# Substitutions in a nanobody against a DUF5615 domain-containing protein

The site on the target, a DUF5615 domain-containing protein from Sulfolobaceae, posed a mixed chemical problem. Its largely helical surface set a glutamate and a glutamine among aromatic and aliphatic side chains, so a binder had to cover nonpolar surface while accommodating groups that are costly to take out of water.

Target sequence: MIPIIFDLSLKGFYKWCKKRLEYLGFEPMVTPYRYDYQIMIYAELINGIVVTTDKDFLKFKRAVVLKNDKYEKMYVRMLKEIHRILEA

Starting nanobody sequence: QVQLQESGGGLVQAGGSLRLSCAASGRTDSLGVMGWFRKAPGKEREFVAAIVLSSGNTYYADSVKGRFAFSRDNAKNTVYLQMNSLKPEDTAVYYCVAEPKDNLYPLRPEHVDYWGQGTQVTVSS

Predicted structure:
């Protein structure tokens, strides 16, 4: 199962989509780390995908960078980006 | 058991360059991540750069991005930190660090398994 690693600021969105992602076969989690380099290295080590609103992650290939919006819209965008990352 | 030995530190003028080396010895095939931290007087240890050895992907602190470049010699168990456009705020003791493959922890200074003894870099204005 592929880990989906949510930024701490997205804990509410994580809770909202946790069961939805589990149904699709993903392993959602909230990052245990505060610093960007730790999150990026951790994601690489476990073959995870990062979900965040922090634009500094735009350069990280396994990151989904979202804008704050309604959770349903964020979820659709997140799934599209996850799909693109997994096809690459 | 792994030993890390840094070299290449010294005194340099602002705008200058240095190349740090870190030679790993011992059970080096057990390593998964290598990196550099630095410690300036009165400051906490600061992440500088890292490489994930299986992929070769590199990561940099924002303060050094574009100026420092991490590389490795696959045949010699040695990593390098090329430091360009040096500034007085880069003055610090630089430590080579490493984590085993078995650890899935990123380089957190309080949990890093292997530390070198450090090499002093001094950048004069």
């Amino acid at each position: 199962m592929i880990p989906i690693i949510f930024d701490l600021s997205l804990k509410g969105f994580y809770k909202w989509c946790k069961k939805r992602l589990e149904y699709l076969g993903f392993e959602p989690m909230v990052t245990p780390y505060r610093y960007d380099y730790q999150i990026m290295i951790y994601a690489e080590l476990i073959n995870g995908i990062v979900v965040t609103t922090d634009k500094d992650f735009l350069k990280f290939k396994r990151a989904v960078v979202l804008k704050n919006d309604k959770y349903e819209k964020m979820y659709v965008r997140m799934l599209k980006e996850i799909h693109r990352i997994l096809e690459a | 058991q792994v030993q890390l030995q840094e070299s290449g530190g010294g005194l340099v003028q602002a705008g200058g360059s240095l190349r740090l080396s870190c030679a790993a010895s011992g059970r080096t095939d057990s390593l998964g991540v290598m990196g550099w931290f630095r410690k300036a007087p009165g400051k906490e240890r600061e992440f500088v750069a890292a490489i994930v050895l299986s992929s070769g992907n590199t990561y940099y602190a924002d303060s050094v991005k574009g100026r420092f470049a991490f590389s490795r010699d696959n045949a010699k168990n040695t990593v390098y930190l090329q430091m360009n456009s040096l500034k007085p705020e880069d003055t610090a003791v630089y430590y080579c660090v490493a984590e085993p493959k078995d650890n899935l922890y990123p380089l957190r200074p309080e949990h890093v398994d292997y530390w070198g003894q450090g090499t002093q870099v001094t950048v004069s204005s």

All structures and outcomes here were computational predictions, untested by experiment. Residues are numbered sequentially along each chain, not by an antibody scheme. Each trial altered the best binder so far, called the incumbent, in its binding loops (CDR1 to CDR3).

Trial 1. Binder Val33 to Ala in CDR1 was combined with Val52 to Ile in CDR2. The valines had rested against target Leu45 and Glu44, respectively. The predicted result for binding was a large loss. The variant could not be placed reliably on the target, so no contacts were available to explain it.

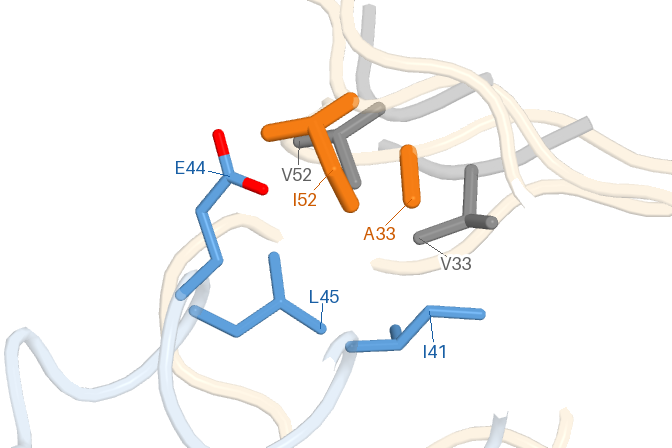
Binder Val33 to Ala and Val52 to Ile, with old side chains in gray, new ones in orange, and target Ile41, Glu44 and Leu45 in blue. Throughout, dashed lines are the polar contacts of just the one model drawn; the text counts only contacts that most of the models share.

Trial 2. Binder Tyr59 to Ile in CDR2 accompanied Leu107 to Val in CDR3. The tyrosine had covered target Met40, Ile41 and Phe60 and hydrogen-bonded to Glu44, while the leucine had a backbone hydrogen bond to target Tyr37. Judged against the incumbent, the variant's modelled hold was looser. Ile59 lay against target Tyr37, Met40 and Ile41, and Val107 made only glancing contact. Either lost hydrogen bond may have mattered.

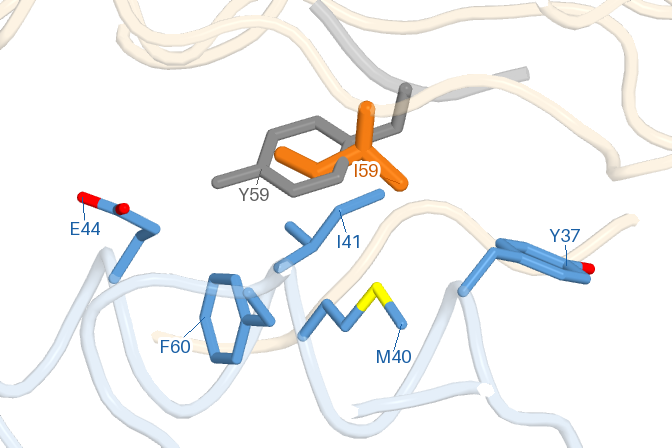
Binder Tyr59 to Ile, with target Tyr37, Met40, Ile41, Glu44 and Phe60.

Trial 3. Binder Gly32 to Ser changed a CDR1 residue that had no consistent target contact. The substitution was predicted to make the binder superior to the incumbent, and it was carried forward. Ser32 only grazed target Leu45, so the benefit may have come partly from restraining the loop, since serine permits fewer backbone conformations than glycine.

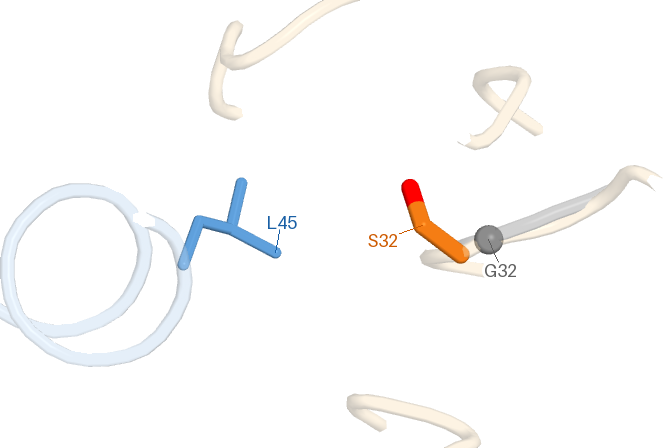
Binder Gly32 to Ser, with target Leu45.

Trial 4. Binder Ala50 to His in CDR2 was paired with Tyr105 to Trp in CDR3. The alanine had brushed target Ile41, and the tyrosine target Tyr33 and Leu45. Binding was expected to be far weaker than the incumbent's. No dependable bound arrangement emerged. Both side chains grew, making crowding a possible but unconfirmed cause.

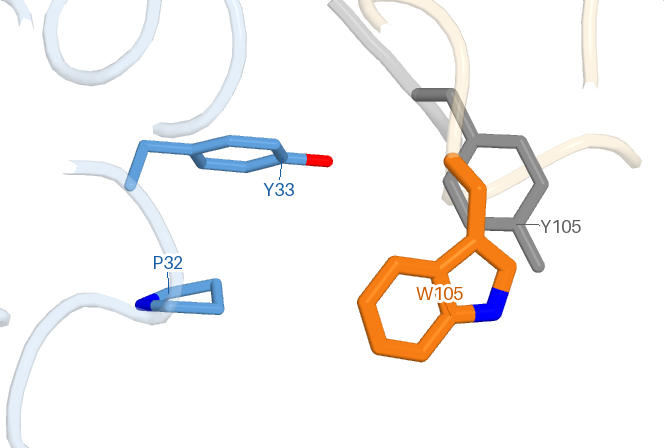
Binder Tyr105 to Trp, with target Pro32 and Tyr33.

Trial 5. Binder Ser55 to Asp replaced a CDR2 residue that hydrogen-bonded to target Glu44. Once it was introduced, the computed interaction weakened sharply. The hydrogen bond gave way to a carboxylate close to that of target Glu44, and repulsion between them probably compounded the loss.

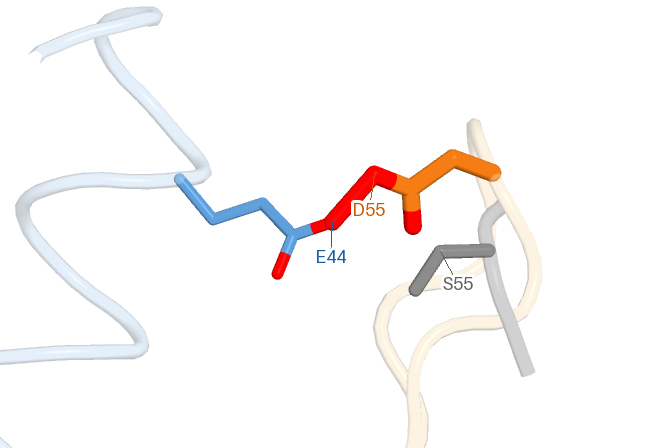
Binder Ser55 to Asp, with target Glu44.

Trial 6. Binder Asp102 to Thr and Arg108 to Ile were made together in CDR3. The aspartate had no persistent contact, and the arginine lay against target Tyr33. The binding prediction was a gain, and the variant became the incumbent. Ile108 met both target Tyr33 and Gln38, Thr102 stayed out of steady contact, and binder Val33 ceased packing against target Leu45. A compact nonpolar side chain plausibly suited position 108, although neither substitution was tested alone.

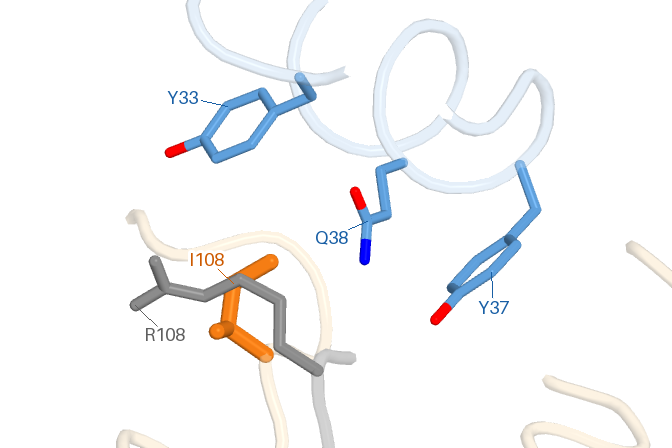
Binder Arg108 to Ile, with target Tyr33, Tyr37 and Gln38.

Trial 7. Binder Asn57 to Ser joined Tyr59 to Arg in CDR2. Both original residues had packed against and hydrogen-bonded to target Glu44, and the tyrosine also covered target Met40 and Ile41. The predicted hold was looser than the incumbent's. Ser57 retained only the hydrogen bond. Arg59 formed a salt bridge with target Glu44 and contacted Met40 and Phe60, but not Ile41. The charge pair apparently did not repay the lost packing.

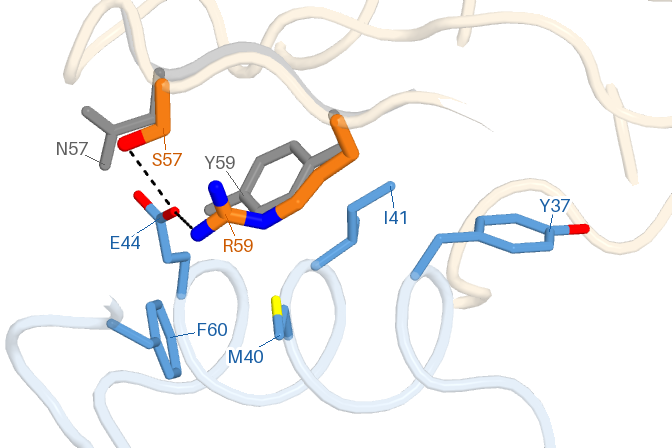
Binder Asn57 to Ser and Tyr59 to Arg, with target Tyr37, Met40, Ile41, Glu44 and Phe60.

Trial 8. Binder Glu99 to Gln and Val112 to Ile altered CDR3 residues without steady target contacts. In predicted binding, the variant was superior to the incumbent, and both substitutions were kept. Neither new residue engaged the target, so contacts did not explain the gain. Removing a charge or adjusting internal packing might have settled the loop.

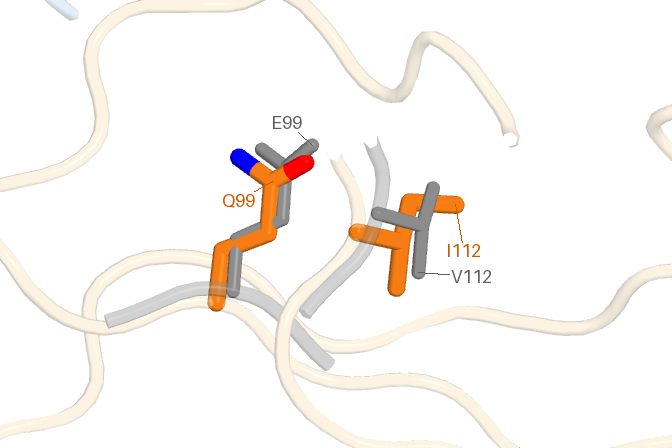
Binder Glu99 to Gln and Val112 to Ile, with no target residue near enough to draw.

Trial 9. Binder Asn57 to Trp replaced the amide that lay against and hydrogen-bonded to target Glu44. Expected binding was weaker than the incumbent's. Trp57 spread over target Met40, Ile41, Glu44 and Phe60 without that bond, while binder Tyr59 lost its own bond to target Glu44 and its packing against Ile41. The large ring seemed to gain surface at its neighbour's expense.

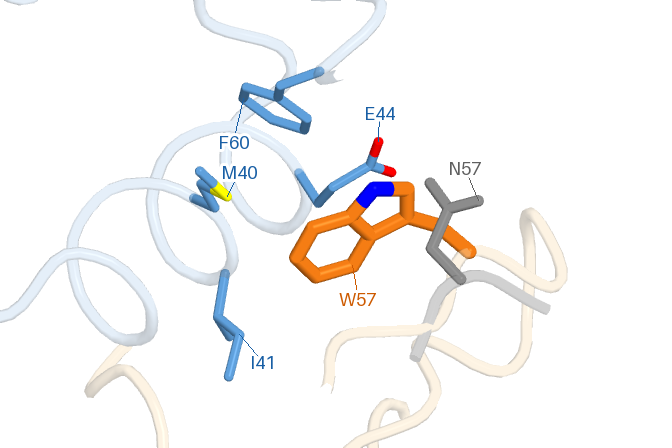
Binder Asn57 to Trp, with target Met40, Ile41, Glu44 and Phe60.

Trial 10. Binder Ser55 to Pro was combined with Leu104 to Ser. The serine had hydrogen-bonded to target Glu44, and the CDR3 leucine had rested on target Leu45. With these in place, the modelled interaction weakened. Pro55 only skimmed target Glu44, as Ser104 did target Tyr42, Leu45 and Ile46. Losing a hydrogen-bond donor, a hydrophobic contact or both was the likely cause.

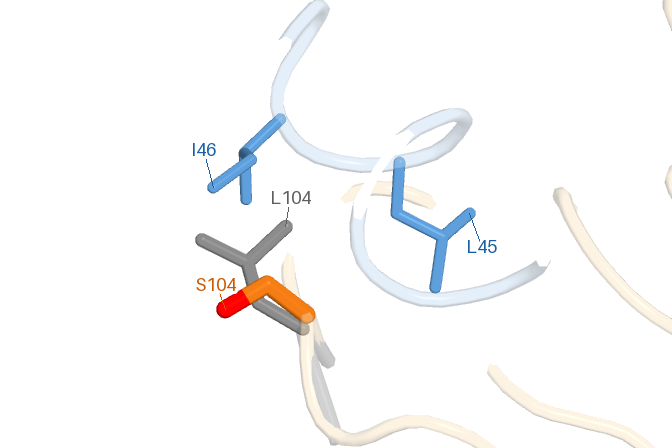
Binder Leu104 to Ser, with target Leu45 and Ile46.

Trial 11. Binder Leu104 to Gly changed the residue lying against target Leu45, this time alone. The computed effect on binding was a loss. Gly104 made only faint contact with target Tyr42 and Leu45, suggesting that leucine's nonpolar bulk was useful, although glycine may also have loosened the loop.

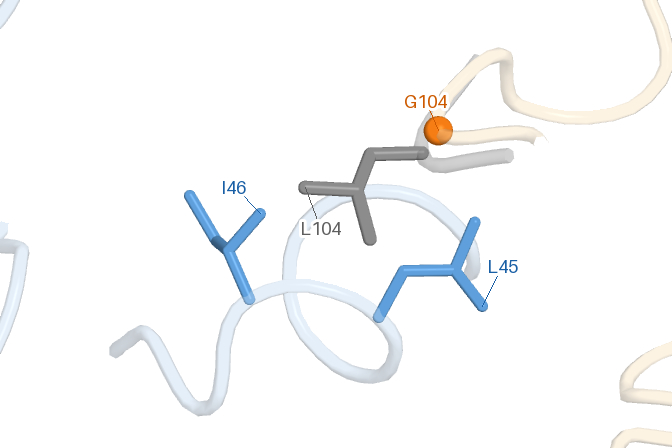
Binder Leu104 to Gly, with target Leu45 and Ile46.

Trial 12. Binder Tyr105 to Gly accompanied Pro106 to Ile. The tyrosine had lightly touched target Tyr33 and Leu45, and the proline sat among target Tyr33, Gln38, Ile41 and Tyr42. Against the incumbent, the predicted hold was looser. Ile106 kept those neighbours and added backbone hydrogen bonds to target Tyr33 and Gln38, but binder Ile108 lost its packing against both. Gly105 just reached target Tyr33. Either substitution could have made CDR3 more flexible.

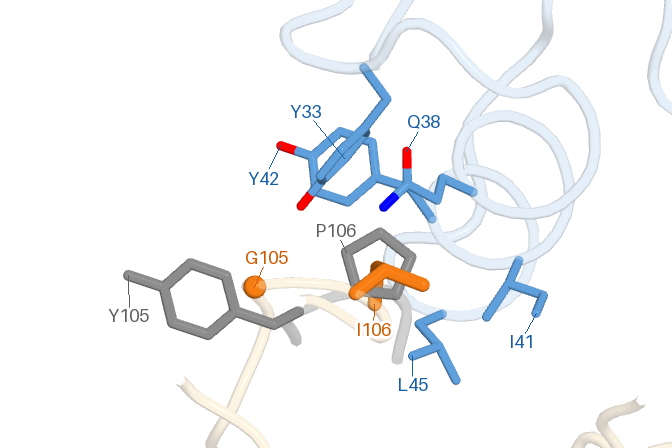
Binder Tyr105 to Gly and Pro106 to Ile, with target Tyr33, Gln38, Ile41, Tyr42 and Leu45.

Trial 13. Binder Asn103 to Phe was paired with Ile108 to Tyr. The asparagine had grazed target Leu45, and the isoleucine lay against target Tyr33 and Gln38. The pair made the binder far inferior to the incumbent in modelled binding. Tyr108 kept the same partners and Phe103 settled on target Leu45, but binder Leu104 lost its packing there, as binder Tyr59 did at target Glu44. The added rings may have displaced better-fitting contacts.

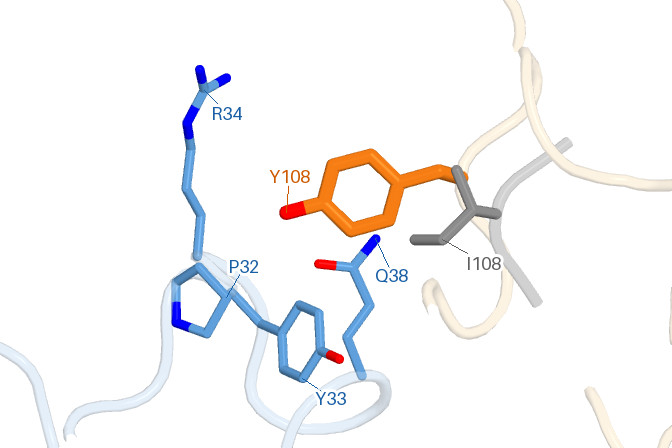
Binder Ile108 to Tyr, with target Pro32, Tyr33, Arg34 and Gln38.

Trial 14. Binder Ser55 to Tyr exchanged a hydrogen-bond partner of target Glu44 for an aromatic residue. Binding was expected to be weaker than the incumbent's. Tyr55 leaned on the glutamate without bonding to it, and binder Tyr59 stopped packing there. The longer side chain probably carried its hydroxyl out of position.

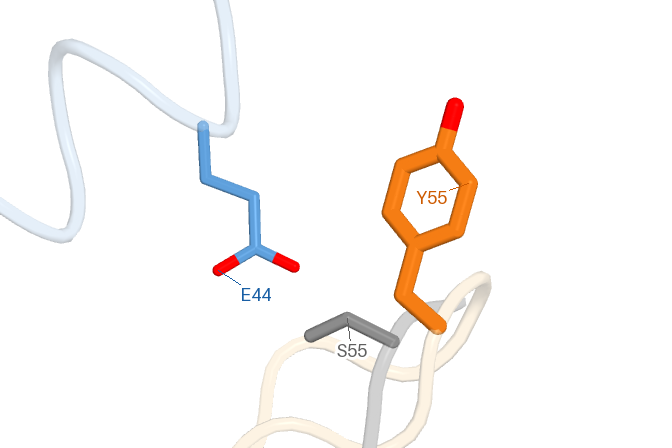
Binder Ser55 to Tyr, with target Glu44.

Trial 15. Binder Leu104 to Trp came with Ile108 to Thr. The leucine had contacted target Leu45, and the isoleucine target Tyr33 and Gln38. Once both were introduced, the predicted interaction weakened. Trp104 lay on target Ile46 instead, and Thr108 retained only target Tyr33. A poorer fit at either position could have been responsible.

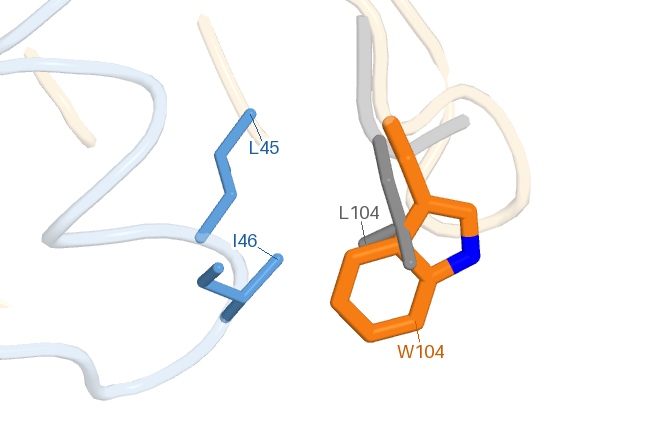
Binder Leu104 to Trp, with target Leu45 and Ile46.

Trial 16. Binder Ser55 to Lys and Asn57 to Arg put positive charges in place of residues hydrogen-bonded to target Glu44. The binding prediction was a loss. Arg57 formed a salt bridge with the glutamate, but Lys55 scarcely met it. Binder Tyr59 and Leu104 also lost packing against target Glu44 and Leu45, respectively. Complementary charge apparently could not offset the poorer fit of long side chains.

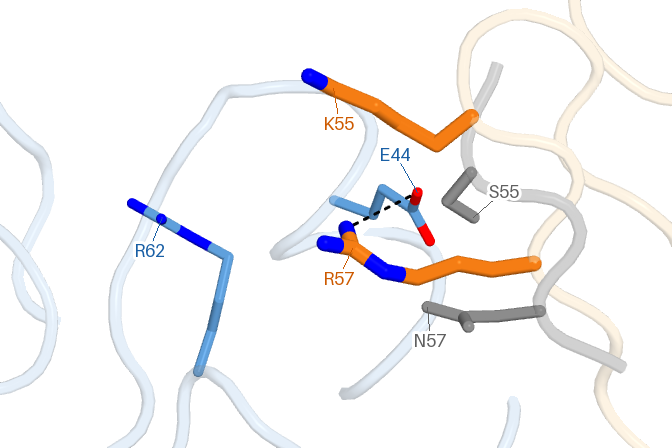
Binder Ser55 to Lys and Asn57 to Arg, with target Glu44 and Arg62.

Trial 17. Binder Ser32 to Gly, a reversion, was combined with Tyr59 to Arg. The serine had brushed target Leu45, while the tyrosine covered target Met40, Ile41 and Glu44 and hydrogen-bonded to the last. The computed hold was far looser than the incumbent's. Gly32 had no steady contact, and Arg59 lay against target Tyr37 and Met40, this time without a salt bridge. Giving up the gain of trial 3 probably added to the cost of removing the tyrosine.

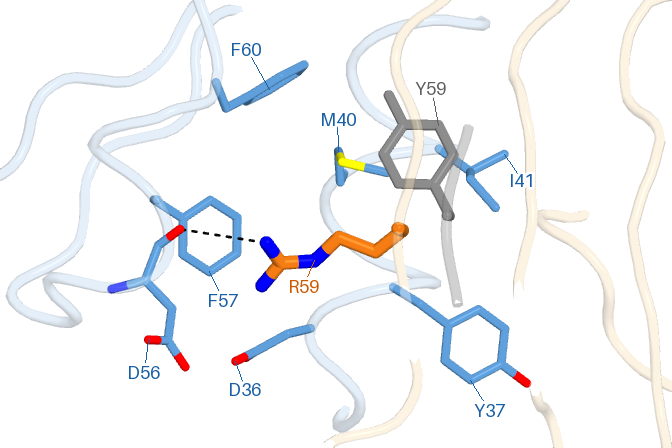
Binder Tyr59 to Arg, with target residues including Tyr37, Met40, Ile41 and Phe60.

Trial 18. Binder Pro106 to Ser changed the residue seated among target Tyr33, Gln38, Ile41 and Tyr42. In predicted binding, the variant was far inferior to the incumbent. Ser106 kept those neighbours and added hydrogen bonds involving backbone groups with target Tyr33, Gln38 and Tyr42. However, binder Leu104 lost its packing against target Leu45, as did binder Ile108 against target Gln38. Proline's rigid, nonpolar ring likely both fitted the site and positioned the surrounding loop.

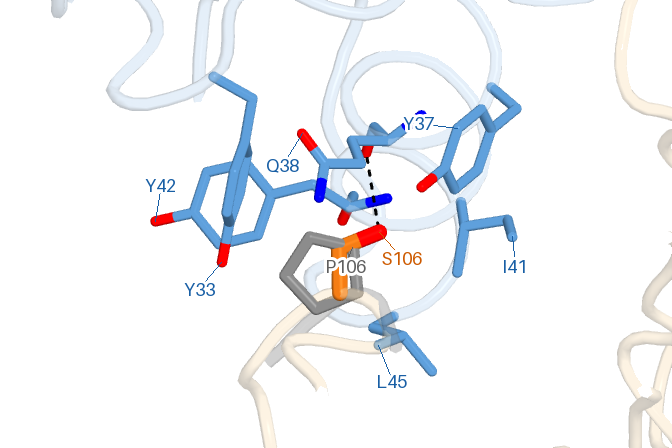
Binder Pro106 to Ser, with target Tyr33, Tyr37, Gln38, Ile41, Tyr42 and Leu45.

The best design was the incumbent from trial 8, carrying Gly32 to Ser, Glu99 to Gln, Asp102 to Thr, Arg108 to Ile and Val112 to Ile. Its interface was modelled with confidence, and its predicted binding was far better than the starting nanobody's.

Final nanobody sequence: QVQLQESGGGLVQAGGSLRLSCAASGRTDSLSVMGWFRKAPGKEREFVAAIVLSSGNTYYADSVKGRFAFSRDNAKNTVYLQMNSLKPEDTAVYYCVAQPKTNLYPLIPEHIDYWGQGTQVTVSS

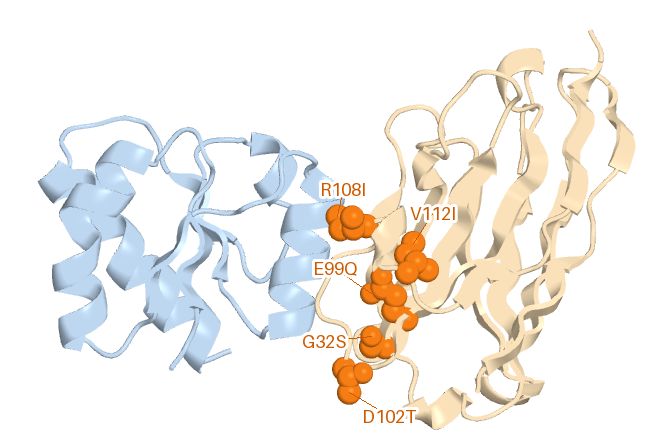
The whole final complex, with the target in pale blue, the binder in pale orange and side chains that differ from the start as orange spheres.

Around target Glu44, the predictions favored neutral hydrogen-bond donors of the existing sizes: binder Ser55, Asn57 and Tyr59, with the tyrosine also covering target Met40 and Ile41. Binder Val52 added packing against target Ile41 and Glu44, and framework Phe47 against target Tyr37. In CDR3, they favored Pro106 amid target Tyr33, Gln38, Ile41 and Tyr42, flanked by medium aliphatic side chains: binder Leu104 on target Leu45, and binder Ile108 on target Tyr33 and Gln38. The evidence for binder positions 52, 59 and 108 came only from paired substitutions, and Phe47 was never varied.

Beyond the main contacts, the predictions favored serine over glycine at binder position 32, and Gln99 with Ile112 as a pair. They disfavored a negative charge beside target Glu44, long cationic or bulky aromatic replacements at the interface, and removal of the binder's Leu104 side chain or Pro106 ring. New salt bridges and hydrogen bonds did not improve predicted binding when existing packing was lost in exchange.